Q: The target is a DnaJ-like protein from Nonomuraea, possibly just one domain of it: MQRPATPVLDLYGVLGVERAASQDDIKKAYRRLARQLHPDINPSKEAEERFKKVTEAYAVLSDPSQRQLYDVTGRPPKPGRS

The starting antibody Fv, numbered sequentially along each chain, is: VH: QVQLQESGPGLVKPSETLSLTCTVSGGSISSSYNLWGWIRQPPGKGLEWIGSIDYSGTTLYNPSLKSRVTISVDTSKNQFSLKMNSMTAADTAVYYCAREPVTYTVNDSAILFLGFHYWGQGTLVTVSS VL: QSALTQPPSVSGAPGQRVAISCTGSSANIGAGNDVHWYQQLPRTAPKLLIYGNDMRRSGVPDRFSGSQSGTSASLVITGLQPEDEADYFCQSWDNSLGAAVFGTGTKVTVL

The two are predicted to dock like this:
Amino acid sequence: MQRPATPVLDLYGVLGVERAASQDDIKKAYRRLARQLHPDINPSKEAEERFKKVTEAYAVLSDPSQRQLYDVTGRPPKPGRS
Amino acid sequence: QVQLQESGPGLVKPSETLSLTCTVSGGSISSSYNLWGWIRQPPGKGLEWIGSIDYSGTTLYNPSLKSRVTISVDTSKNQFSLKMNSMTAADTAVYYCAREPVTYTVNDSAILFLGFHYWGQGTLVTVSS
Amino acid sequence: QSALTQPPSVSGAPGQRVAISCTGSSANIGAGNDVHWYQQLPRTAPKLLIYGNDMRRSGVPDRFSGSQSGTSASLVITGLQPEDEADYFCQSWDNSLGAAVFGTGTKVTVL
């Protein structure tokens, strides 16, 4: 059995929610992490890097159409879409 | 540490324009993760949010004051400013500038406001003839 | 009328517990907008104590705690100290007004 050629980023794991999480649960998780990791609140480089990933995960999972695409393909949509 | 300092006249005549500046030190007006706000407090009374601005010049105003308030930012001087027209005695208050961490969603429909973490010391503005 | 209502005053002896309510509506706290709490000592600027309903700002003693339920929030001070005598304000965003709104303020008196 071969591994996938490219590991799939687990956006649900980034937010600390289950794959079945509701949109409300996703929003609550993002708000919790933002309160802890925001650059003006937690200025460490470690927090900055983690907050960037949290923000990217939220951008995908908080949009129902982008979430659906992620669930099917296992890959986040391309940033900066037009 | 980030510090904010209000400056401007302490006395304004009725019907004239208040002009205040907030100078920021120990940090910069440089990112979409902050709003820079003006809040006032009449002596012995509560706090009233006037409005906020981000580094790019995008503003939010208290609708009750919006018709006579302009907030601006000058990132090269690391300053933001308040102008309030048509001052009356009811506008006598301590005026504070403050910094509020925020985040945005991709949907842009919700701003997460994280509270005003940094405040200036305040400047009393008295409206009197 | 104020969008966030607080009792005008509460009091307690040193070491006691006091609680300050912040009553809002479905347009602010009930819409899921965070509640922040500020302490204002006489003749000073407000100081943020609690943000995001229950997050203590760095340096704030753990005897200060916040909570939110429904359309209301609460700030609790345990082990009340003389230096806690101050005015306290809650604050949130009101979706209907399109504005940041502060509570009416509560004076805490230490007996």

A: All structures and outcomes here are model predictions, so experiments might show different effects on binding.

Q: What does heavy-chain P101L/T105I do?

A: It ranks better and becomes the incumbent. In CDR-H3, Leu101 keeps proline's packing against the target's His38 and Asp40 and also reaches Ile41. Ile105 adds the target's Tyr30 to threonine's contact with Tyr58. The extra nonpolar surface probably outweighs the losses: heavy-chain Thr103's hydrogen bond to Tyr30, heavy-chain Leu114's contact with Ile41, and light-chain Tyr51's hydrogen bond to the target's Arg35 backbone. Neither edit can be credited alone.

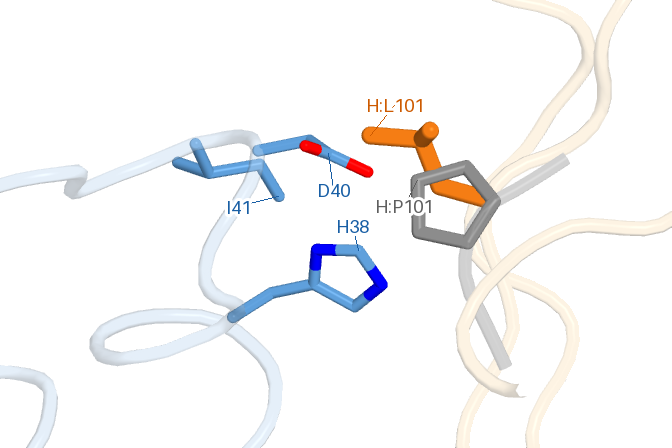
Heavy-chain P101L with the target's His38, Asp40 and Ile41; close-ups show old side chains in gray, new ones in orange and target residues in blue. Each close-up shows one of several predicted models, with close polar atoms joined by dashes; the text follows the consensus of the predictions, so the two can differ.

Q: And heavy-chain V102R with light-chain G32N?

A: This variant ranks worse. Arg102 retains valine's backbone hydrogen bond to the target's His38. In CDR-L1, Asn32 makes a backbone hydrogen bond to the target's Arg31, which glycine only grazed, and light-chain Met55 gains contact with the target's Arg35. These contacts don't explain the decline.

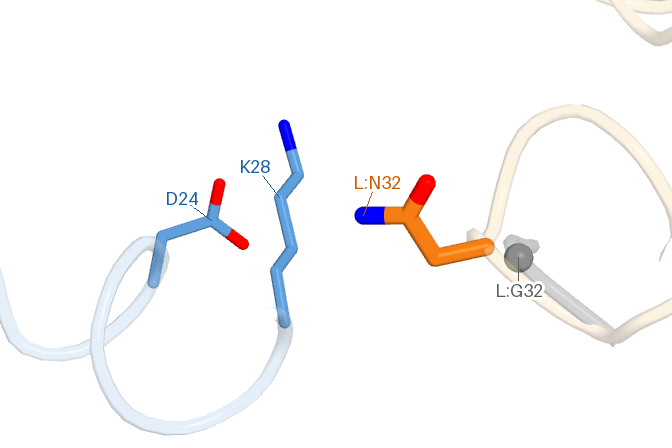
Light-chain G32N with the target's Asp24 and Lys28.

Q: How does heavy-chain V106P/A110S fare?

A: It ranks better, so both edits carry forward. Val106 rested against the target's Ala59, while Pro106 also meets Tyr30 and Tyr58. Proline's ring suits aromatic neighbors and may stiffen CDR-H3. Light-chain Met55 also picks up the target's Arg35. Position 110 has no stable contact before or after, making proline the likelier contributor, though it is not tested alone.

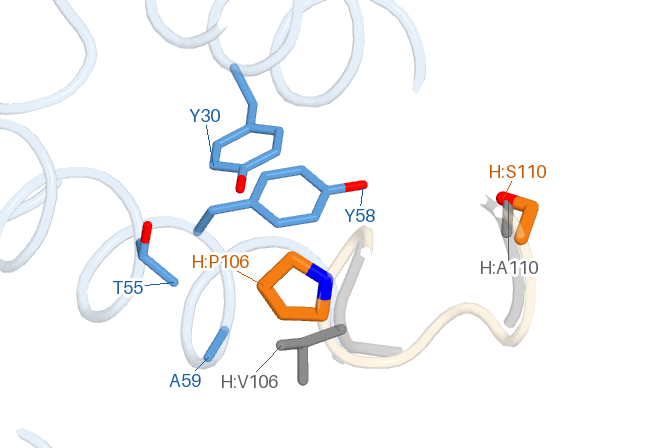
Heavy-chain V106P/A110S with the target's Tyr30, Thr55, Tyr58 and Ala59.

Q: What about heavy-chain L114R?

A: The variant ranks far worse. Leu114, in CDR-H3, lies against the target's Arg35 and His38, and with arginine there is no reliable predicted pose. A charged group probably fits poorly where leucine provides nonpolar packing.

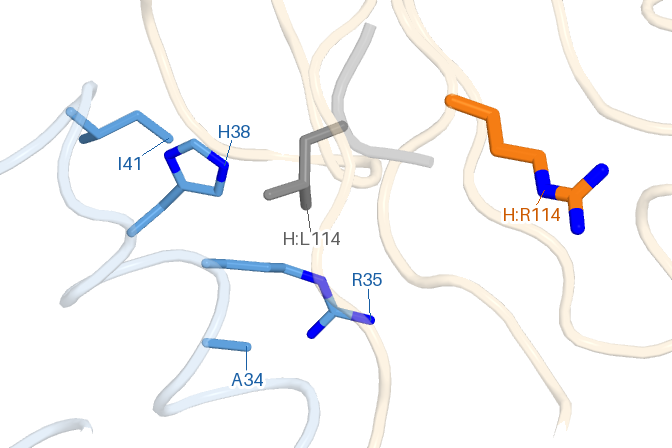
Heavy-chain L114R, overlaid on the incumbent's pose, with the target's Ala34, Arg35, His38 and Ile41.

Q: What happens with light-chain G52E?

A: It ranks far worse. Gly52, in CDR-L2, just brushes the target's Arg35. Glutamate might seem a natural partner for arginine, but the complex can no longer be placed with confidence. There may be too little room for its side chain.

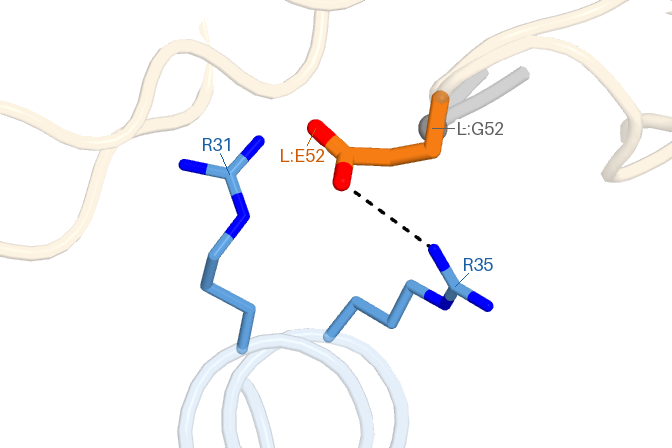
Light-chain G52E with the target's Arg31 and Arg35.

Q: And heavy-chain L114K?

A: Lysine also ranks far worse, with no dependable pose. Its flexible, charged side chain seems no substitute for leucine's packing against the target's Arg35 and His38.

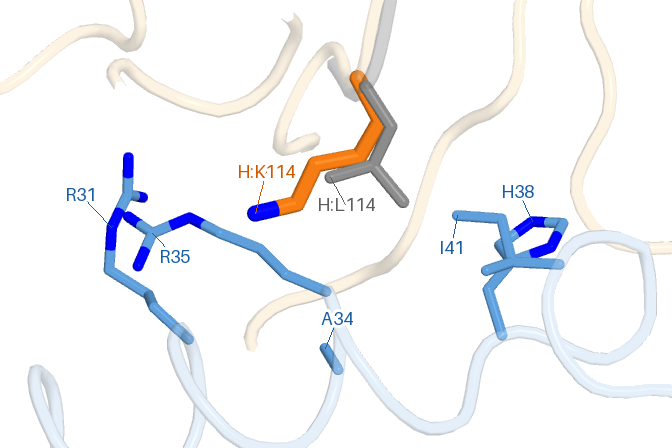
Heavy-chain L114K, overlaid on the incumbent's pose, with the target's Arg31, Ala34, Arg35, His38 and Ile41.

Q: Where does heavy-chain N34R/V102S land?

A: It ranks far worse than the incumbent. In CDR-H1, Asn34's hydrogen bond to the target's Asp40 becomes a salt bridge, and Ser102 keeps the backbone bond to the target's His38. The contacts alone don't account for the drop. Arg34 might crowd heavy-chain Arg99, which already pairs with Asp40, or valine might help shape the loop.

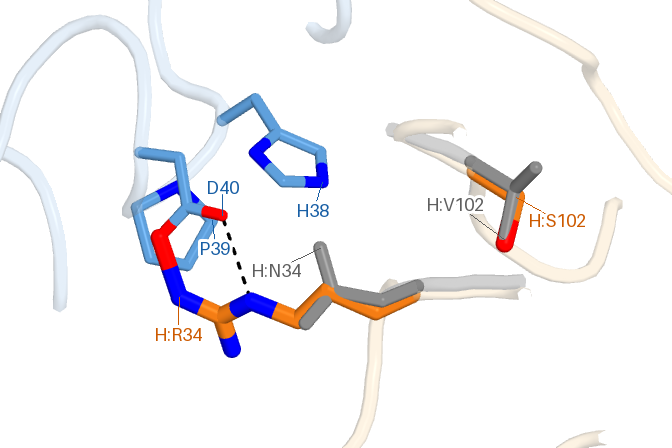
Heavy-chain N34R/V102S with the target's His38, Pro39 and Asp40.

Q: What comes of heavy-chain N107G?

A: That edit ranks worse. Asn107, in CDR-H3, hydrogen-bonds to the target's Ser62 and to the backbone of Ala59, whereas glycine holds no lasting contact. Losing that polar anchor, and perhaps loosening the loop, is the likely cost.

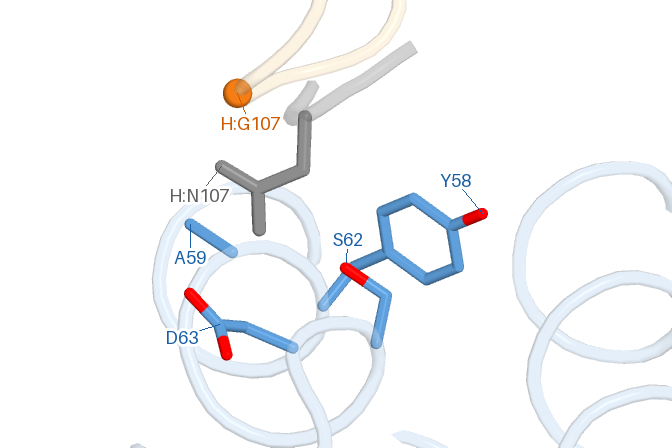
Heavy-chain N107G with the target's Tyr58, Ala59, Ser62 and Asp63.

Q: What about heavy-chain N107D/L112P?

A: The pair ranks far worse and yields no trustworthy pose. Aspartate lacks the side-chain hydrogen-bond donor that Asn107 offers near the target's Ala59 and Ser62. Proline replaces a leucine that sits against the target's Arg31, and could distort CDR-H3. Either edit might be responsible.

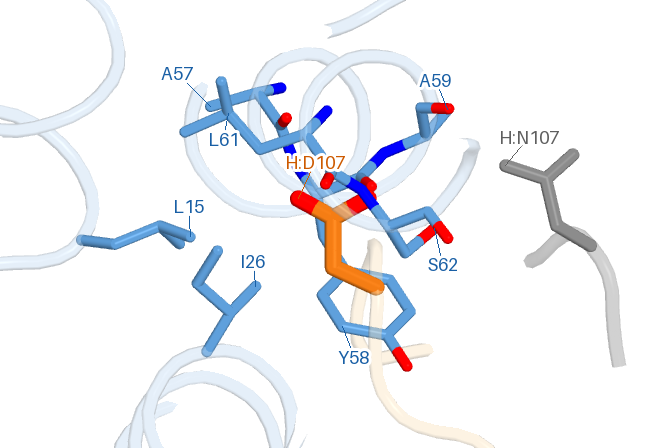
Heavy-chain N107D, overlaid on the incumbent's pose, with the target's Leu15, Ile26, Ala57, Tyr58, Ala59, Leu61 and Ser62.

Q: How does heavy-chain T103V compare?

A: It ranks better and takes over as the incumbent. Thr103 made only glancing contact with the target's Tyr30, Ala34 and Phe51, while valine packs against Tyr30 and Phe51. Swapping a hydroxyl for a methyl keeps the branched shape and probably suits this aromatic patch, even though light-chain Met55 loses touch with the target's Arg35.

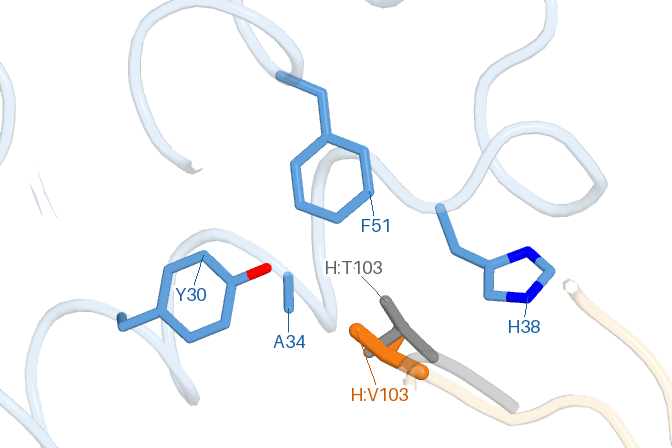
Heavy-chain T103V with the target's Tyr30, Ala34, His38 and Phe51.

Q: And heavy-chain L101S/N107W?

A: Together they rank far worse. Ser101 stays against the target's His38 and Asp40, adding a hydrogen bond to Asp40, but gives up Ile41. Trp107 still bonds to the target's Ala59 backbone and packs on that residue, but loses Ser62, while heavy-chain Pro106 slips off Ala59. The new contacts apparently fail to repay those losses, though the cost can't be assigned to either edit.

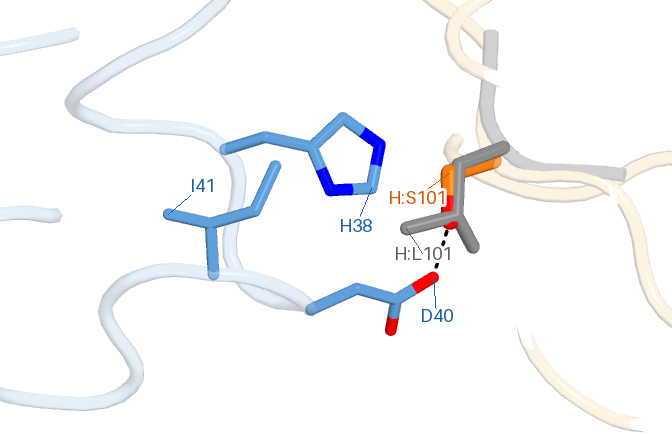
Heavy-chain L101S with the target's His38, Asp40 and Ile41.

Q: What does heavy-chain Y33F do?

A: The ranking is about the same, so the incumbent keeps tyrosine. Either CDR-H1 residue packs against the target's His38, Pro39 and Phe51 and makes a backbone hydrogen bond to His38. The hydroxyl seems dispensable.

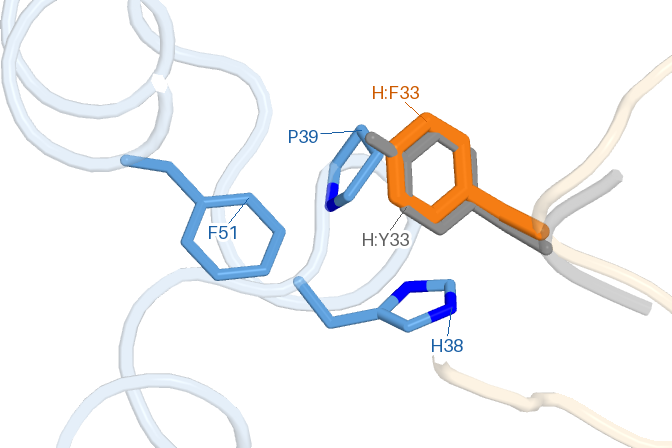
Heavy-chain Y33F with the target's His38, Pro39 and Phe51.

Q: And heavy-chain Y104R?

A: It ranks about level and is not kept. Tyr104 has no consistent target contact, and arginine only skims the target's Tyr30, suggesting that this CDR-H3 side chain points mostly away.

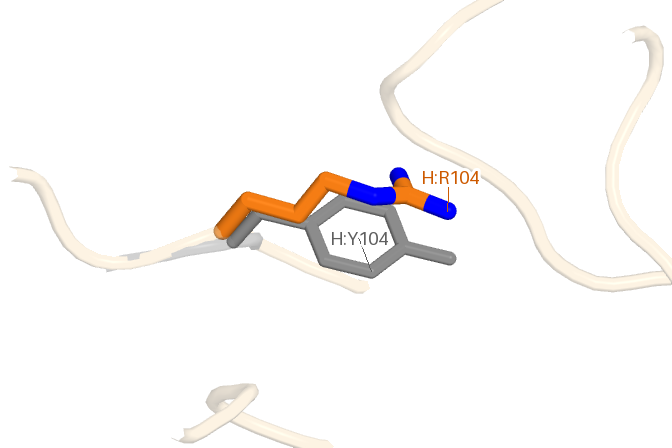
Heavy-chain Y104R, with no target residue near enough to be drawn.

Q: What happens with heavy-chain R99K/L114E?

A: This variant ranks far worse. Lys99 preserves the salt bridge to the target's Asp40. Glu114 still packs on the target's Arg35 and forms a salt bridge with it, but loses His38. Elsewhere, heavy-chain Pro106 reaches the target's Thr55 and light-chain Asp54 pairs with the target's Arg32, while heavy-chain His117 and light-chain Tyr51 both leave the target's Ile41. R99K may contribute, but the result fits the idea that position 114 needs nonpolar packing more than either charge.

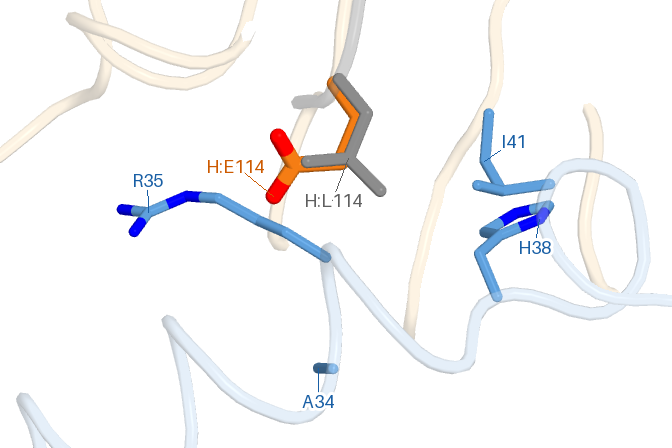
Heavy-chain L114E with the target's Ala34, Arg35, His38 and Ile41.

Q: How about heavy-chain F113R?

A: The ranking barely moves, and the incumbent stands. Neither side chain engages the target steadily, which may be why this position tolerates a charge that neighboring 114 does not.

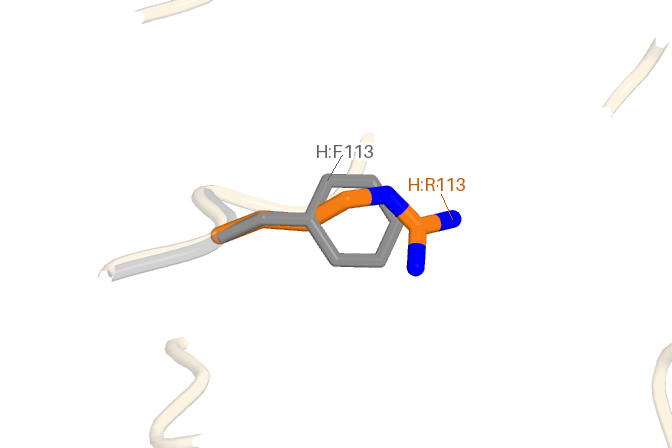
Heavy-chain F113R, with no target residue close enough to appear.

Q: Which design is best overall?

A: The incumbent, carrying heavy-chain P101L/T103V/T105I/V106P/A110S, ranks far better than the start and has a confidently predicted interface. Its sequence is: VH: QVQLQESGPGLVKPSETLSLTCTVSGGSISSSYNLWGWIRQPPGKGLEWIGSIDYSGTTLYNPSLKSRVTISVDTSKNQFSLKMNSMTAADTAVYYCARELVVYIPNDSSILFLGFHYWGQGTLVTVSS VL: QSALTQPPSVSGAPGQRVAISCTGSSANIGAGNDVHWYQQLPRTAPKLLIYGNDMRRSGVPDRFSGSQSGTSASLVITGLQPEDEADYFCQSWDNSLGAAVFGTGTKVTVL

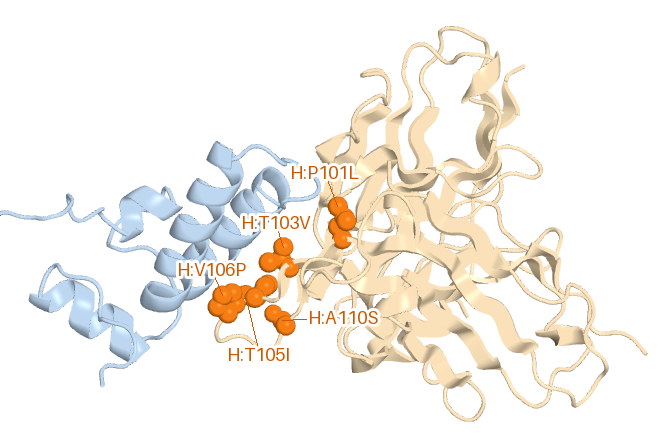
The whole final complex, with the target pale blue, the binder pale orange and side chains that differ from the start as orange spheres.

Q: What does this target want from a binder?

A: The predictions favor nonpolar CDR-H3 side chains. Heavy-chain Val103, Ile105 and Pro106 cover the target's helical patch of Tyr30, Phe51, Tyr58 and Ala59. Heavy-chain Leu101 meets the target's loop at His38, Asp40 and Ile41, with Leu112 on the target's Arg31 and Leu114 on Arg35 and His38. An aromatic ring at heavy-chain 33 covers His38, Pro39 and Phe51, while heavy-chain His117 and light-chain Tyr51 pack against Ile41.

Polar contacts complete the modelled interface. Heavy-chain Asn34 and Arg99 hold the target's Asp40, Val102's backbone bonds to His38, Asn107 anchors to Ala59 and Ser62, and Asp108 pairs with Lys27. Light-chain Asp34 pairs with the target's Arg31 and Arg35, and Gly32's backbone bonds to Arg31.

Heavy-chain 104 and 113 appear tolerant. The predictions disfavor charge at heavy-chain 114, glutamate at light-chain 52 and replacing heavy-chain Asn107, and they give no support to trading close packing for extra salt bridges.